Binding a helical surface of a MarR family regulator

The site on this MarR family winged helix-turn-helix transcriptional regulator from Microbacterium posed a problem of mixed chemistry. Its helices set leucines and valines beside arginines and acidic residues, so a nanobody had to cover hydrophobic surface without stranding the neighbouring charges. All structures and outcomes here were computed, not measured in a laboratory.

Target sequence: MTSDTSSDHDLLFLSENPSWLLTRARHRAHQLVTEHLDAVGARRHHLRVLSVLVEHGPLPQVTIGQLAELDRADLSVAIDELEAEAIVARQPDPADGRRKIVRITDDGRTRVTQIGAALRAAQDELLAPLNLDERESFVAALRKLQP

Starting nanobody: QVQLQESGGGLVQAGGSLRLSCAASERTFDINIFGWFRQGPGKEREFAAAINWIFWRTYYADSVKGRFTISRDNDKNTVYLQMNSLKPDDTAVYYCAAAEFLLAAERYDPSGYDYWGQGTQVTVSS

Numbering runs sequentially along each chain, not by an antibody scheme. Every mutation was in the nanobody, and residues belong to it unless identified as the target's.

The first step combined Asn32→Asp in CDR1 with Glu100→Ser in CDR3. Asn32 had hydrogen-bonded to target Arg120, while Glu100 grazed target Thr113. Predicted binding was greatly reduced. Asp32 formed a salt bridge with that arginine and Ser100 remained peripheral, so the contacts do not explain the loss.

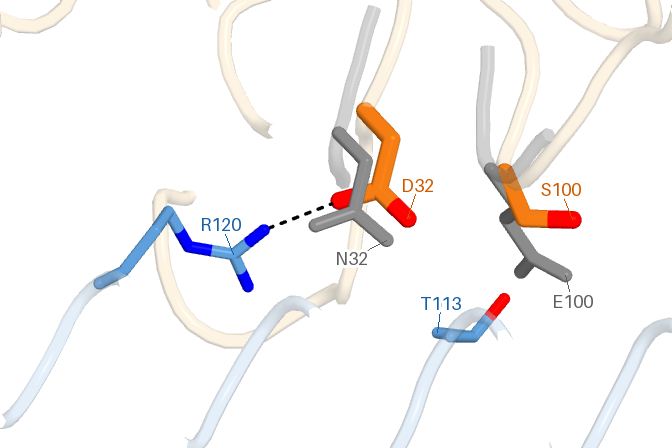
Asn32→Asp and Glu100→Ser beside target Thr113 and Arg120, with old side chains gray, new ones orange and target residues blue. In every panel, a dashed line is a polar contact in that particular model; the text counts only contacts that most of the models share.

Next came Asn32→Arg, Tyr59→Phe and Ala104→Val. Besides the Asn32 bond, the start had a hydrogen bond from Tyr59 in CDR2 to target Glu55, and a backbone pairing between Ala104 and target Val54. This variant was expected to bind far less tightly, and could not be placed reliably. Repulsion between arginines, the missing hydroxyl or crowding by valine could each have contributed.

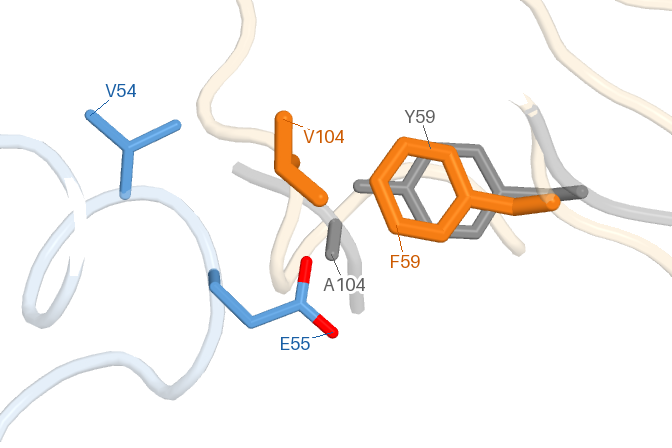
Ala104→Val and Tyr59→Phe near target Val54 and Glu55.

Phe29→Ile and Asp30→Glu altered CDR1, where the Phe29 backbone bonded to target Arg120 and Asp30 had no stable partner. The computed verdict was essentially no change. Ile29 lost contact while Glu30 formed a salt bridge with the arginine, perhaps an even trade. The starting design was retained.

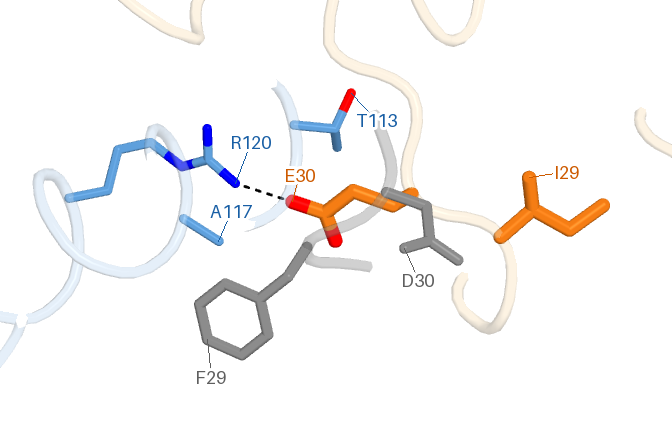
Asp30→Glu and Phe29→Ile near target Thr113, Ala117 and Arg120.

Arg57→Ile and Glu100→Pro replaced a salt-bridge partner of target Glu55 and the residue grazing target Thr113. Against the start, the pair was predicted to bind worse. Ile57 only brushed the glutamate and Pro100 made no lasting contact. Leaving the carboxylate without a polar partner at 57 probably hurt, though proline may also have strained CDR3.

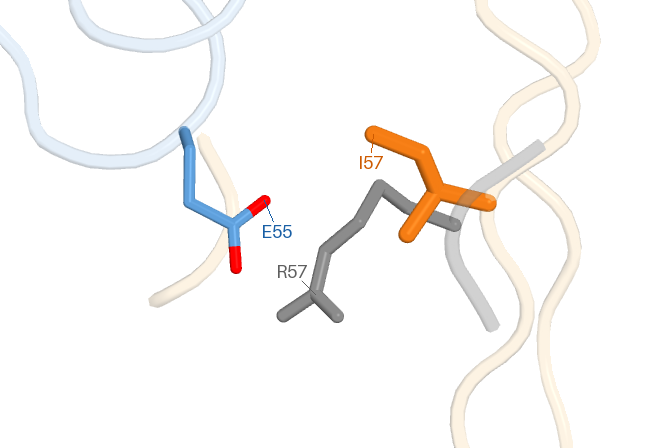
Arg57→Ile beside target Glu55.

The following step joined Phe29→Asp, Arg57→Ser and Phe101→Leu. Phe29 and Arg57 engaged target Arg120 and Glu55 respectively, and Phe101 lay against target Val54, Arg109, Val112 and Thr113. Modelling suggested little effect on recognition, and the start remained the best design so far. Asp29 kept the backbone bond, Ser57 hydrogen-bonded to the glutamate, and Leu101 still met target Arg109 and Val112. Apparently neither ring was essential, and a neutral donor could serve at 57.

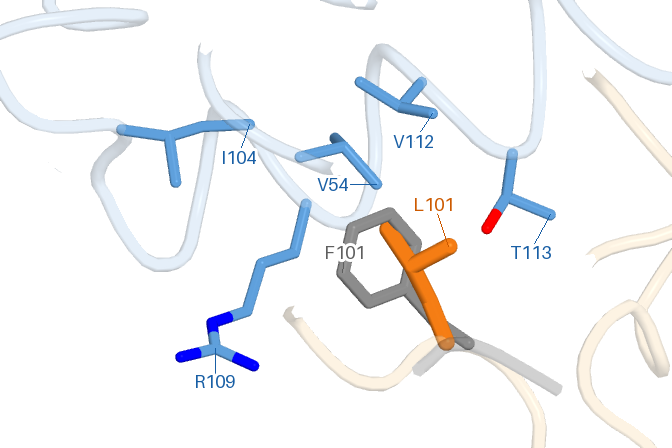
Phe101→Leu among target Val54, Ile104, Arg109, Val112 and Thr113.

Phe55→Gly and Leu103→Trp changed two hydrophobic contacts. Phe55 in CDR2 had covered target Leu47, Ser51, Val54 and Val112, and Leu103 rested on target Val54. Predicted binding fell sharply, with no dependable arrangement of the complex. Glycine presumably left the hydrophobic patch uncovered, and tryptophan may have been too bulky.

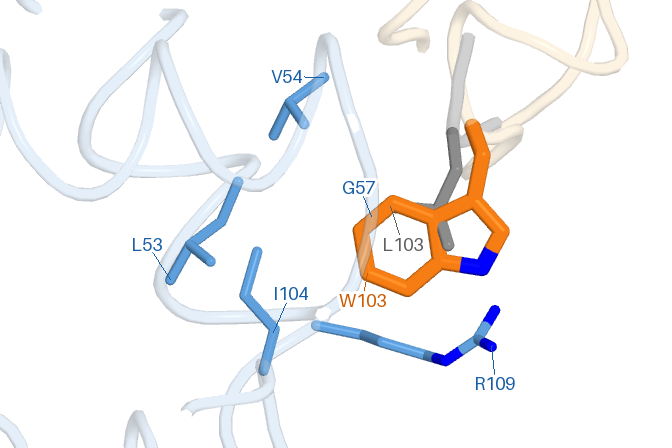
Leu103→Trp near target Leu53, Val54, Gly57, Ile104 and Arg109.

Glu100→Lys and Phe101→Val reversed the charge next to target Thr113 and shrank the side chain spanning target Val54 to Thr113. The resulting nanobody was expected to bind more tightly, and became the best design so far. Both new residues touched the target only lightly, but Leu103 reached target Ile104, Ala104 met target His56, and Arg107 bonded to the backbone of target Val54. CDR3 may have settled better, although those same contacts appeared in the much weaker first variant and cannot alone explain the gain.

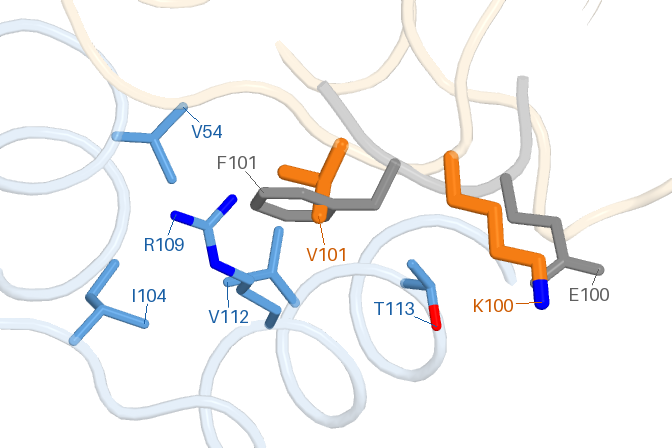
Phe101→Val and Glu100→Lys near target Val54, Ile104, Arg109, Val112 and Thr113.

On this background came Phe29→Tyr and Phe55→His. Phe29 now rested on target Ala117, and Phe55 on target Leu47, Ser51 and Val54. The computed verdict was severe impairment. The nanobody shifted, with the Tyr29 backbone bonding to target Arg120. His55 bonded to the backbone of target Ser51 but left Leu47 and Val54 of the target, suggesting that a polar ring suited this patch poorly.

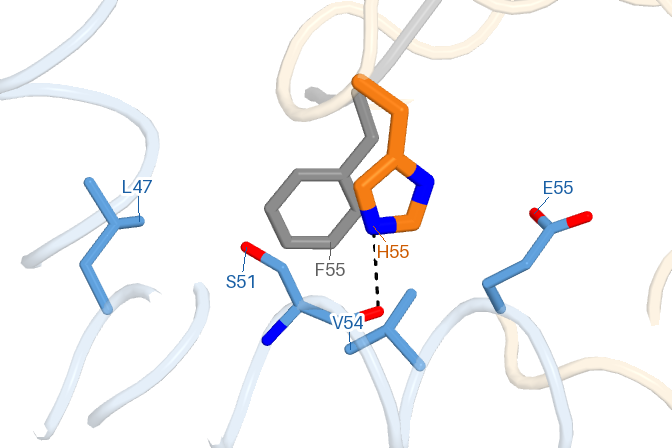
Phe55→His among target Leu47, Ser51, Val54 and Glu55.

Phe29→Asp returned, with Lys100→Arg and Ala104→Gly. Phe29 touched target Ala117, Lys100 skimmed target Thr113, and Ala104 paired with the target Val54 backbone while contacting target His56. Versus the best design so far, this one was predicted to bind better, and all three mutations were kept. Asp29 made a backbone bond to target Arg120, Arg100 stayed peripheral, Gly104 preserved the pairing, and Phe55 reached target Leu119. Glycine may have eased the close backbone approach, while aspartate complemented the nearby positive charge.

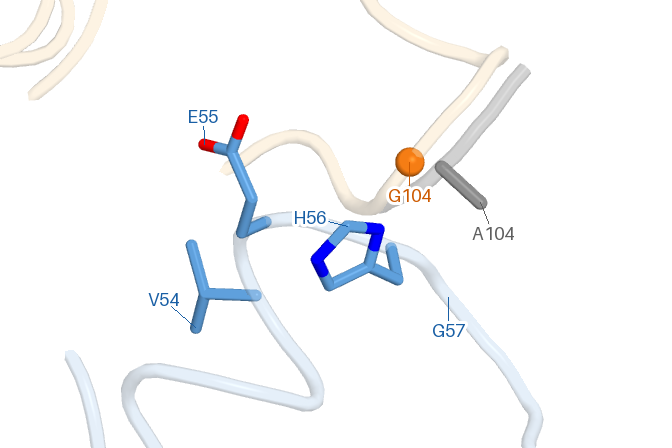
Ala104→Gly beside target Val54, Glu55, His56 and Gly57.

Val101→Leu and Leu102→Asp followed. Val101 had leaned on target Arg109, and Leu102 brushed target Val54 and Arg109. Modelling suggested badly hindered recognition and gave no trustworthy placement. Since Leu101 had been tolerated earlier, suspicion falls on the carboxylate introduced near a hydrophobic surface, though the backgrounds differed.

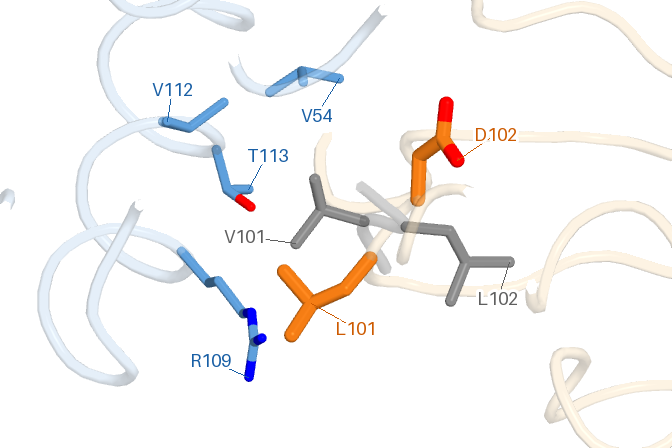
Val101→Leu and Leu102→Asp near target Val54, Arg109, Val112 and Thr113.

Ile54→Val, Trp56→Gly and Leu103→Ala trimmed three side chains. Ile54 had contacted target Val112 and Gly116, Trp56 target Gln123, and Leu103 target Val54, Ile104 and Arg109. Predicted binding was reduced. The new valine kept only target Val112, Ala103 kept only target Val54, and Gly56 lost contact. Asn32 also gave up its bond to target Arg120. The smaller residues probably covered too little surface.

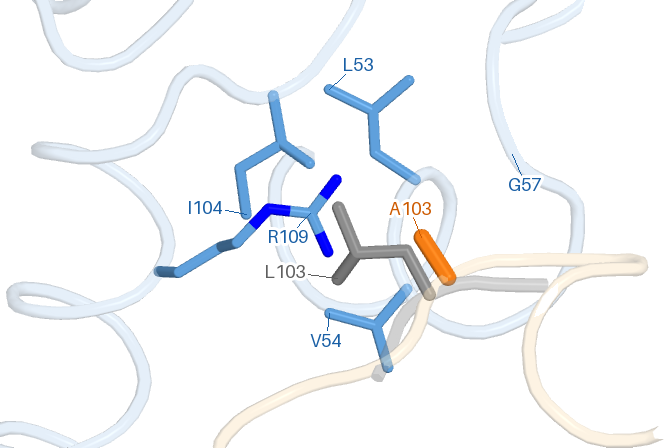
Leu103→Ala near target Leu53, Val54, Gly57, Ile104 and Arg109.

Asn52→Glu, Trp53→Leu and Arg57→Lys all fell in CDR2. Asn52 had grazed target Val54, Trp53 lay on target Arg120, and Arg57 paired with target Glu55. This nanobody was expected to bind more tightly and became the best design so far. Glu52 pressed against the valine, the Leu53 backbone bonded to the arginine, and Lys57 kept the salt bridge while adding packing. Tyr59 lost its hydrogen bond, but Arg27 and framework Asp75 gained salt bridges with target Asp124 and Arg135. A small reseating may have broadened the interface, though no single mutation can be credited.

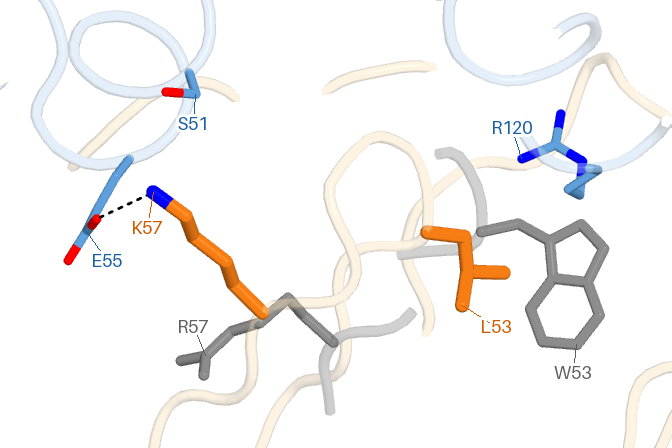
Arg57→Lys and Trp53→Leu near target Ser51, Glu55 and Arg120.

Arg100→Gly, Val101→Ala and Leu102→Phe redistributed bulk in CDR3. Arg100 had no stable contact by now, Val101 held target Arg109 through its backbone and touched target Val112, and Leu102 skimmed target Val54 and Arg109. The computed verdict was a large impairment. Gly100 took over the backbone bond, Ala101 retained little contact, and Phe102 spread over target Val54, Ile104, Arg109 and Val112. The nanobody moved and lost CDR1 bonds from Arg27, Asp29 and Asn32, so local packing seemingly came at the expense of the overall fit.

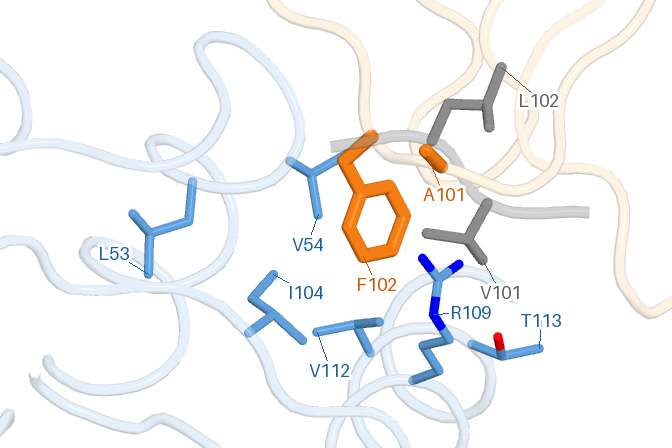
Leu102→Phe and Val101→Ala among target Leu53, Val54, Ile104, Arg109, Val112 and Thr113.

Then came Asn32→Val, Ile54→Leu and Gly104→Pro. Asn32 bonded to target Thr113 and Arg120, Ile54 sat on target Val112 and Gly116, and Gly104 paired with the target Val54 backbone. The variant was predicted to bind far worse, and no convincing complex emerged. Valine has no side-chain hydrogen-bonding group and proline lacks an amide hydrogen, so either could have broken a polar anchor.

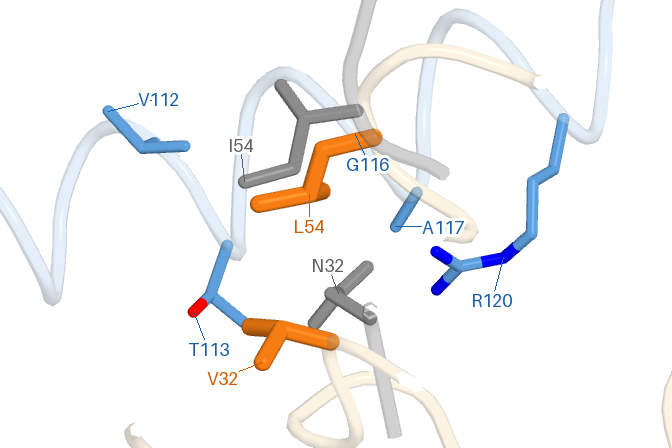
Ile54→Leu and Asn32→Val near target Val112, Thr113, Gly116, Ala117 and Arg120.

Leu53→Ile, Phe55→Ile and Tyr59→Thr revisited CDR2. The Leu53 backbone bonded to target Arg120, Phe55 covered target Leu50, Ser51, Val54, Ile115 and Leu119, and Tyr59 lay against target Glu55. Modelling suggested poorer recognition. Ile53 traded the bond for packing, Thr59 fell out of contact, and Ile55 no longer reached target Leu50, Ile115 or Leu119. Position 55 probably needed a ring's reach as well as hydrophobicity.

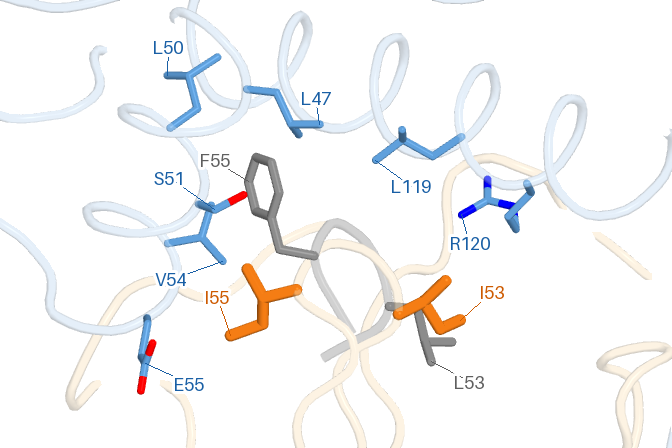
Phe55→Ile and Leu53→Ile near target Leu47, Leu50, Ser51, Val54, Glu55, Leu119 and Arg120.

The best design overall came from the twelfth step and carried Phe29→Asp, Asn52→Glu, Trp53→Leu, Arg57→Lys, Glu100→Arg, Phe101→Val and Ala104→Gly. It was predicted to bind far better than the start, with a confidently modelled interface.

Final nanobody: QVQLQESGGGLVQAGGSLRLSCAASERTDDINIFGWFRQGPGKEREFAAAIELIFWKTYYADSVKGRFTISRDNDKNTVYLQMNSLKPDDTAVYYCAAARVLLGAERYDPSGYDYWGQGTQVTVSS

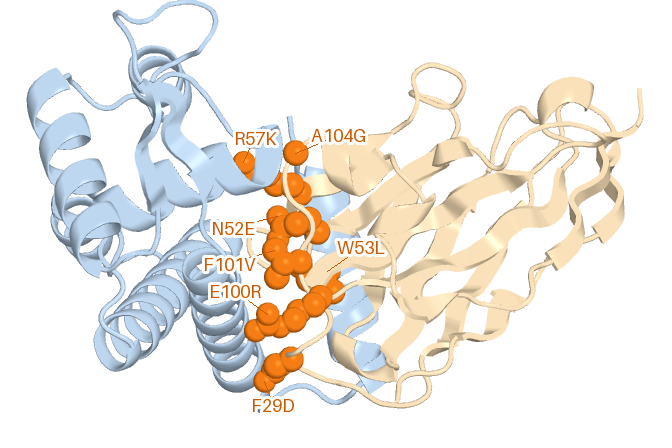
The final complex, with the target pale blue, the nanobody pale orange and side chains that differ from the start as orange spheres.

The predictions favor a hydrophobic centre: Phe55 on the target patch around Leu50, Val54, Ile115 and Leu119, supported by Ile54, Trp56 and Leu103, with moderately sized aliphatic residues at 101 and 102. They favor glycine or alanine at 104, where the backbone pairs with target Val54. At the rim, they favor Asn32 and Asp29 facing target Arg120, a donor such as Lys57 for target Glu55, and salt bridges from Arg27, Asp75 and Glu106 to target Asp124, Arg135 and Arg109. Because mutations always came in groups, the cautions are inferences: avoid replacing Phe55 or Asn32, placing valine or proline at 104, putting an acid or a ring at 102, or trimming several hydrophobic contacts together.